Antibody substitutions against a DUF2188 domain-containing protein

The target was a DUF2188 domain-containing protein from Brevundimonas sp., possibly a single domain of the full protein, and the binder was an antibody Fv.

Target sequence: MITSGRHVISGLRGGWRVRMTGAHKATRVFPTREEAIAFARAETRREGGDLFIHNDDGTVDDVRTYERRVG

Starting heavy and light chains: VH: EVQLQQSGTVLARPGTSVKMSCKASGYTFTNYPMHWVKQRPGQGLEWIGSIRPYNGKTNYKQKFKGKAKLTAVTSASTAYMEVNSLTNEDSAVYYCTRDDDLGVLEYWGQGTLVTVSA VL: DIQMTQTTSSLSASLGDRVTIGCRASQDLYGVLNWYQQKPDGAVRLLIYYRNNLQSGVPSRFSGSGSGTHFSLTISNLEQEDIGTYFCHQNMNSPLTFGSGTKLEIK

A model of the two together, with the target as the first chain:
């Protein structure tokens, strides 16, 4: 029963949020989508798991899976 | 505790409209999308659409565009769905359900039964 | 549109059994797949989200698995309260779609 994965979603008042699967509060907020993706990718690569990138309409746009880095 | 309390059973005539409500409590209403789901008797679940209460933005399944209208009144923490031009095919239970903003339908209302008959 | 197929429409099992309910998608979901339970009275609750994450308050005898286009919900040690209809659901693409449901009965 492993909760893993990070989500990049647009913010209600602008900006871009990174949240863990099942969490209701953002881990971090960024001015741009690219910055949010870069942060979420780096953390997901380190821990292993899935990165979910959401469309503006709330559906998932892109899913990337990373093996845990040793190291 | 998150709760979604839906309005009561509706008996409606063909050709009329029905507007049903979904009152939310236990969370900040404007922080999460609200979805609506249809279930005809003995059938499965069919997604109708969603609304973001913060700005009123809606998304609809194509067959429900023009048929269903989703609105929200933030001061009352209440989402509404109006279904127009009712026919027997609109007889169903309609659920509101709160999206956790990751597309997961996390909490569900108890459903509103709509029966359309002459 | 992504079609969700639950080929088993009803399933009968005994208390204490291990039950597996399948769901197939018409294209890869990348784990963007959720499971819901509808009780006989119509009440619906989330069980499993994003393939294998257990919702808070759901007993640990429920688990999810699968990848690509094939997914399963497993109930270990079946209890009387598990009677109901189980739906898979995808939120990978709009429109959101559900499987047709698998009704679980206790014999």
């Amino acid at each position: 029963m492993i909760t893993s994965g990070r989500h990049v979603i647009s913010g209600l008042r602008g900006g871009w949020r990174v949240r863990m699967t099942g969490a209701h509060k953002a881990t971090r907020v960024f001015p741009t989508r690219e910055e949010a993706i870069a942060f979420a990718r780096a953390e997901t690569r380190r821990e292993g798991g899935d990165l979910f990138i959401h469309n503006d309409d709330g559906t998932v746009d892109d899913v990337r899976t990373y093996e845990r880095r040793v190291g | 505790e998150v709760q979604l309390q839906q309005s009561g059973t509706v008996l409606a005539r063909p050709g009329t409209s029905v507007k049903m409500s979904c009152k939310a409590s236990g969370y900040t209403f404007t922080n999460y999308p609200m979805h609506w789901v249809k279930q005809r008797p003995g059938q499965g679940l069919e997604w109708i659409g969603s609304i973001r209460p913060y700005n009123g933005k809606t998304n609809y399944k194509q067959k429900f565009k023009g048929k269903a209208k989703l609105t929200a009144v933030t001061s009352a923490s209440t989402a509404y769905m109006e279904v127009n031009s009712l026919t027997n095919e609109d007889s169903a239970v309609y659920y509101c359900t709160r999206d956790d903003d990751l597309g997961v339908l996390e909490y569900w209302g108890q459903g509103t039964l709509v029966t359309v008959s002459a | 549109d992504i079609q969700m197929t639950q080929t088993t429409s009803s399933l009968s099992a005994s208390l204490g059994d291990r039950v597996t309910i399948g769901c197939r998608a018409s294209q890869d979901l990348y784990g963007v797949l959720n499971w819901y339970q509808q009780k006989p009275d119509g009440a619906v609750r989330l069980l499993i989200y994003y393939r294998n994450n257990l919702q808070s308050g759901v007993p640990s005898r429920f688990s999810g698995s699968g990848s690509g286009t094939h997914f399963s919900l497993t109930i270990s040690n079946l209890e009387q309260e598990d009677i109901g209809t189980y739906f898979c659901h995808q939120n990978m693409n709009s429109p959101l779609t559900f499987g047709s449901g698998t009704k679980l009965e206790i014999k």

The site comprised strand residues of the target, including H7, R17, R19, F52, V60 and V63, and loop residues such as T21, G22, D56 and D57. Numbering is sequential along each chain. All structures and binding changes described here were predicted by computation, and none was measured in an experiment.

1. The first mutant combined heavy Y54K with light N91F, and computed binding went down relative to the starting design. Heavy Y54 in CDR-H2 had rested against target L12, while light N91 in CDR-L3 had shared a backbone hydrogen bond with target V60. The mutant could not be placed reliably on the target, and neither substitution could be blamed alone. Both were discarded.

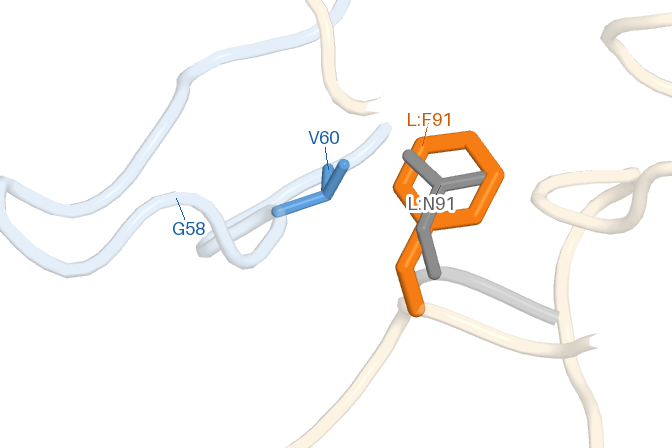
Light N91F is shown with target G58 and V60, with the old side chain in gray, the new one in orange and target residues in blue. Throughout, dashed lines are the polar contacts of just the one model drawn; the text goes by what most predictions agree on, which may be fewer bonds.

2. Heavy D101Y in CDR-H3 left computed binding about the same. The aspartate had formed a salt bridge with target R17, whereas the tyrosine lay against target L12. Light N52 gained a hydrogen bond to the backbone of target M1, and light N91 lost its bond to target V60. The gains may have offset the losses, and the substitution was not kept.

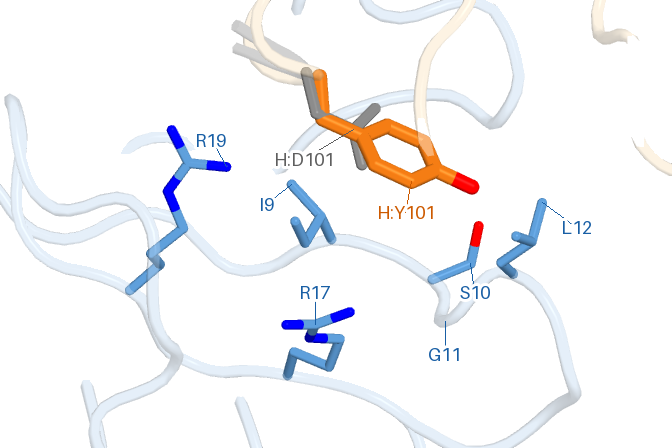
Heavy D101Y is shown with target I9, L12, R17 and R19.

3. With heavy Y54W and light Y49D, computed binding went down sharply. Heavy Y54 had touched target L12, and light Y49, a framework residue, had covered target T21 and G22. No dependable structure emerged. Burying a charge in place of a ring could have been costly, but so could the larger tryptophan, and the pair was dropped.

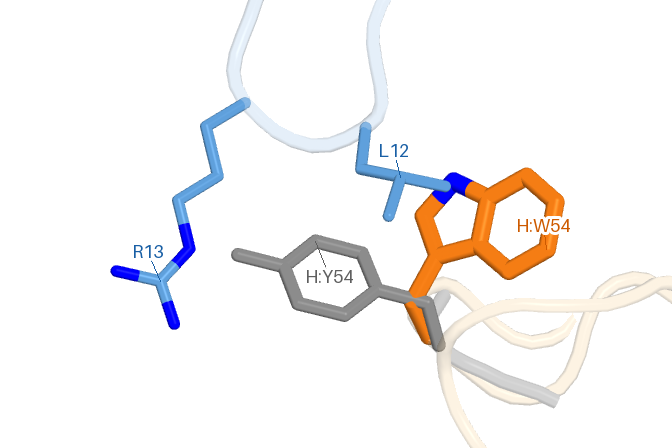
Heavy Y54W is shown with target L12 and R13.

4. Computed binding hardly moved with heavy L102F in CDR-H3. The leucine had sat among target H7, I9, R19 and H54, and the phenylalanine exchanged H54 for target M20, T21 and G22. Heavy D101 gained a salt bridge to target R19 and light M92 engaged target D61, but heavy-chain hydrogen bonds to target R19 and H24 disappeared. The ring apparently fitted through a rearrangement with no net benefit, so leucine stayed.

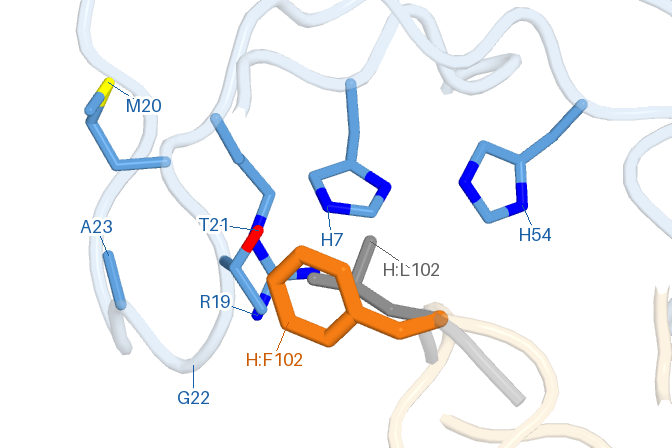
Heavy L102F is shown with target H7, R19, M20, T21, G22 and H54.

5. Pairing heavy L102P with light Y49F sent computed binding far down. Proline would shorten the side chain that had reached target H7, I9, R19 and H54 and would constrain the loop, while phenylalanine would remove a hydroxyl from the ring beside target T21 and G22. The binding geometry was uncertain, and the effects could not be separated. Neither substitution was retained.

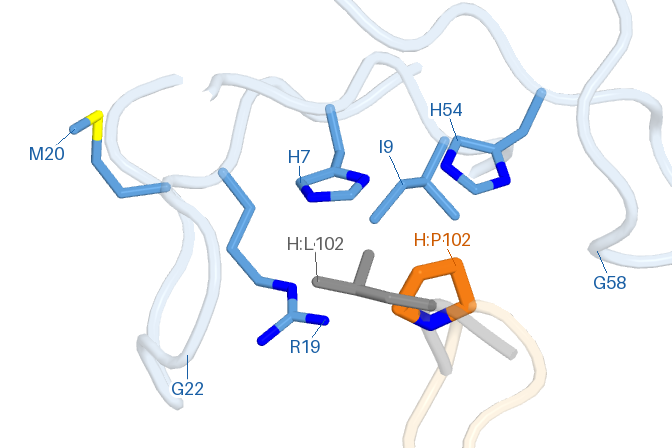
Heavy L102P is shown with target H7, I9, R19 and H54.

6. Light S94V in CDR-L3 made no appreciable difference to computed binding. Serine and valine both only grazed target D57 and T59, so the added nonpolar surface probably had little to cover. Hydrogen bonds from heavy Y32 to target H24 and from light N91 to target V60 vanished without evident cost. Serine was kept.

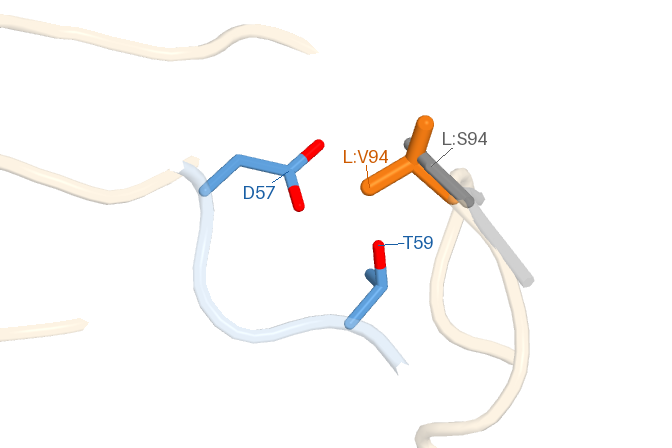
Light S94V is shown with target D57 and T59.

7. After heavy G103K in CDR-H3, computed binding stayed roughly level. The glycine had scarcely reached target G58, whereas the lysine lay along target G58 and T59 and hydrogen-bonded to the backbone of target D57. Among other shifts, heavy D100 gained a salt bridge with target R19, while heavy L102 lost contact with target H54 and light N91 lost its bond to target V60. New contacts alone were no guarantee of improvement, and glycine remained.

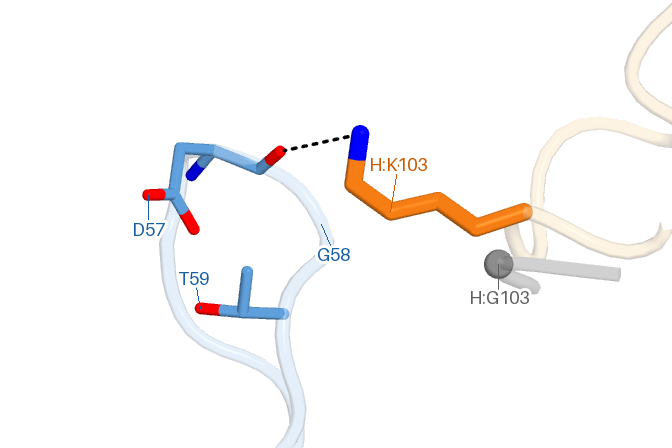
Heavy G103K is shown with target D57, G58 and T59.

8. Heavy T30V in CDR-H1 left computed binding essentially unchanged. Both residues made only marginal contact with target L12, and no other contacts changed. Exchanging a hydroxyl for a methyl group presumably mattered little at the rim of the interface, and the mutant was set aside.

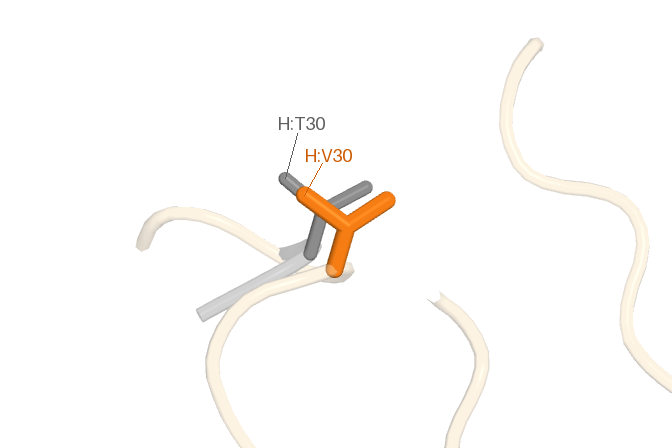
Heavy T30V is shown, with no target residue close enough to draw.

9. Heavy Y32K together with heavy G103D brought computed binding down steeply. Heavy Y32 in CDR-H1 had hydrogen-bonded to target H24, and heavy G103 had brushed target G58. An aspartate near target D57, or a lysine near target R19, might have met repulsion. Without a trustworthy structure, both explanations remained conjecture, and the pair was rejected.

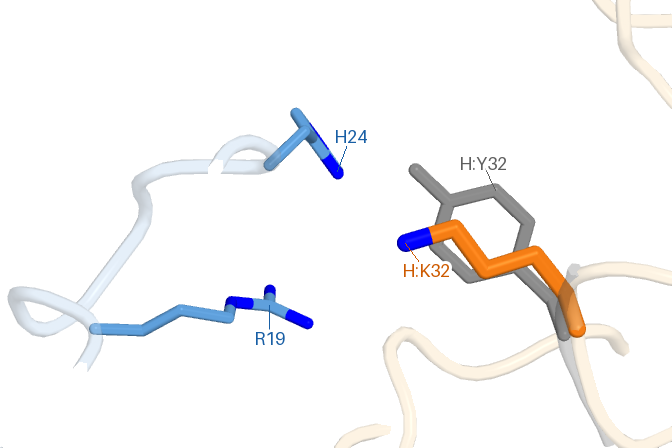
Heavy Y32K is shown with target R19 and H24, with the mutant laid onto the earlier design's pose.

10. Heavy L102Y drove computed binding far down. The leucine had nestled against target H7, I9, R19 and H54, but the tyrosine mutant had no reliable placement. Since phenylalanine had been tolerated, the likely problem was the added hydroxyl, which may have lacked room or a hydrogen-bond partner. The starting sequence remained the best design so far.

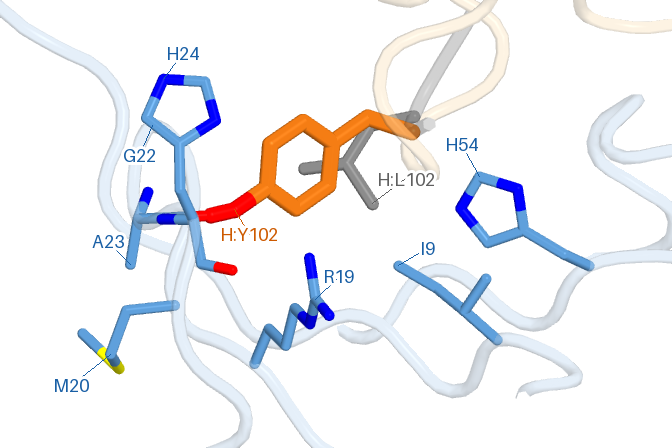
Heavy L102Y is shown with target I9, R19, G22, H24 and H54.

11. With light N93A in CDR-L3, computed binding went up. The asparagine had lightly touched target T59 and V60, and the alanine only skimmed T59. No contact was gained, and the backbone bond between light N91 and target V60 was lost, so the contacts did not explain the improvement. This mutant became the best design so far.

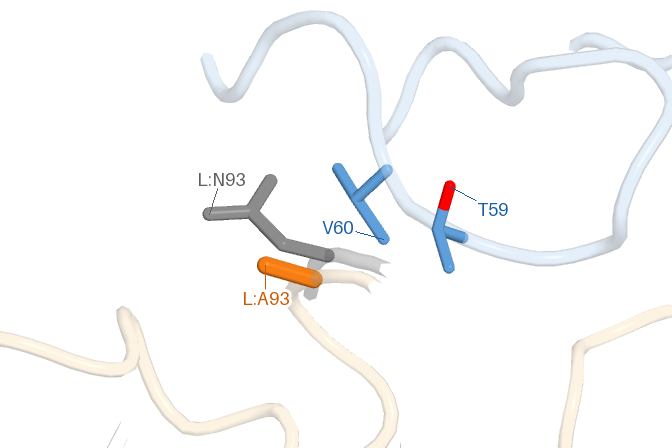
Light N93A is shown with target T59 and V60.

12. Heavy P33W in CDR-H1 was added to that design, and computed binding went up. The proline had made no consistent contact, whereas the tryptophan lay against target D56 and D57 and hydrogen-bonded to the D56 backbone. Heavy R52 also gained a salt bridge with target D56, while heavy E106 lost its hydrogen bond to target H24. A broad ring with a hydrogen-bond donor seemed well suited to this loop, and the substitution was carried forward with light N93A.

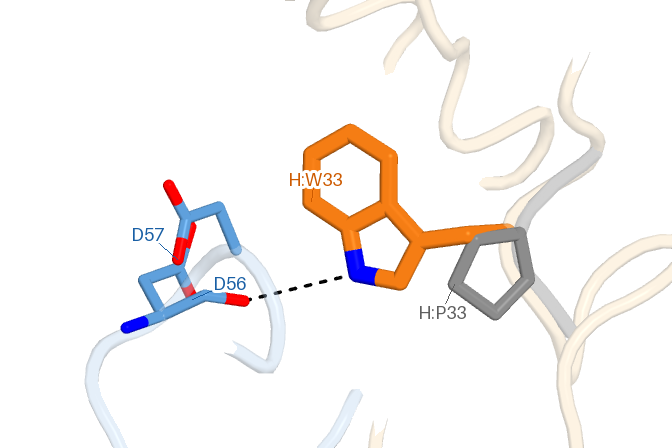
Heavy P33W is shown with target D56 and D57.

13. Computed binding went down a long way with light S94D. The serine had sat just within reach of target D57 and T59, and the mutant's contacts could not be established. Because the uncharged valine had been tolerated in the starting design, repulsion from target D57 was a plausible cause. The best design so far kept its serine.

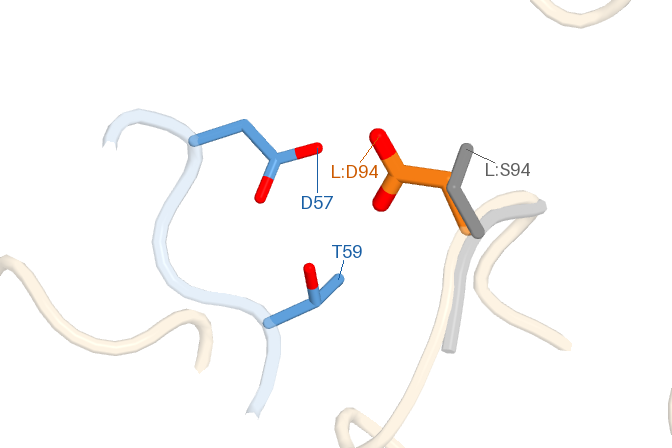
Light S94D is shown with target D57 and T59, with the mutant laid onto the earlier design's pose.

14. Light Y49W took computed binding down heavily. The tyrosine had fitted against target T21 and G22, and no convincing arrangement was found with tryptophan. The larger ring may have crowded this loop, although loss of the hydroxyl could also have mattered. Tyrosine was retained.

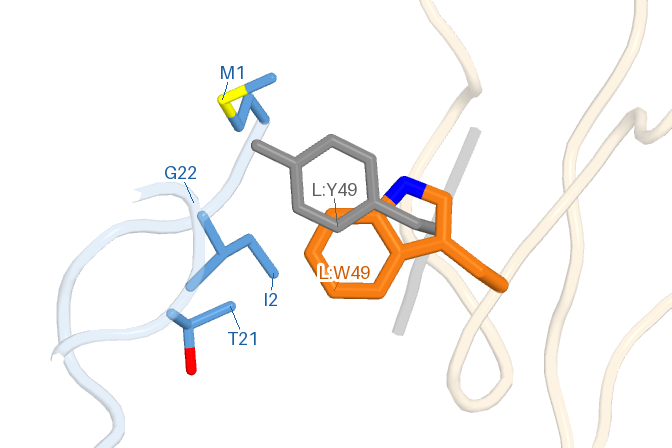
Light Y49W is shown with target M1, I2, T21 and G22.

15. When heavy D99Q and light N53Y were introduced together, computed binding went up. Heavy D99 in CDR-H3 had lacked a stable contact, but the glutamine hydrogen-bonded to the backbone of target D57 and removed a negative charge near that acidic loop. Light N53 in CDR-L2 had hardly met target T21, but the tyrosine covered target I2, T21 and G22 and hydrogen-bonded to the backbone of target T3. Heavy L102 traded target I9 for T21, heavy Y54 lost a contact with target R13, and heavy D100 lost its bond to target R19. Either substitution or both could have supplied the gain, and both were kept.

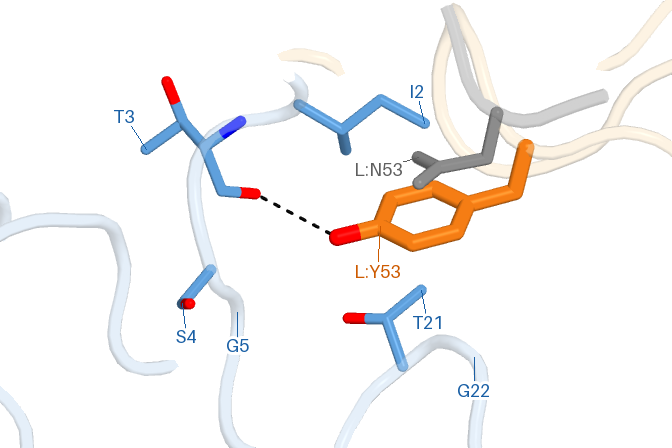
Light N53Y is shown with target I2, T3, T21 and G22.

The best design overall carried heavy P33W, heavy D99Q, light N53Y and light N93A. Its computed binding was far above that of the starting design, and its interface was predicted with confidence.

Final heavy and light chains: VH: EVQLQQSGTVLARPGTSVKMSCKASGYTFTNYWMHWVKQRPGQGLEWIGSIRPYNGKTNYKQKFKGKAKLTAVTSASTAYMEVNSLTNEDSAVYYCTRQDDLGVLEYWGQGTLVTVSA VL: DIQMTQTTSSLSASLGDRVTIGCRASQDLYGVLNWYQQKPDGAVRLLIYYRNYLQSGVPSRFSGSGSGTHFSLTISNLEQEDIGTYFCHQNMASPLTFGSGTKLEIK

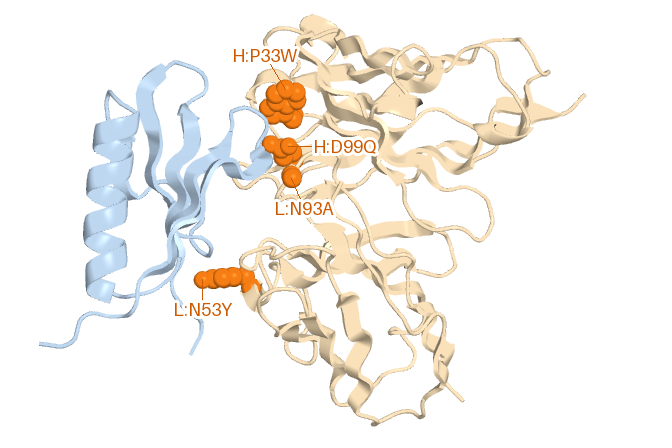
The final complex is shown with the target in pale blue, the binder in pale orange and the side chains that differ from the start as orange spheres.

Overall, the predictions favored nonpolar and aromatic side chains over the target's strands, with heavy L102 against target H7 and R19, and light Y30, V32, Y50 and M92 across target H7, F52, V60 and V63. Light Y49 and Y53 placed tyrosine rings around target T21, and heavy Y54 covered target L12. The acidic heavy D101 matched target R17 and R19, while the uncharged donors heavy W33 and Q99 bonded to the backbone of target D56 and D57, although heavy Q99 and light Y53 were only tested together. A small alanine was preferred at light 93, for unclear reasons.

The predictions argued against aspartate at light 94 near the acidic loop, tyrosine at heavy 102 and tryptophan at light 49. Replacing heavy Y32, heavy Y54 or light N91 also looked risky, as did proline at heavy 102 and aspartate at heavy 103, but that evidence came only from paired substitutions.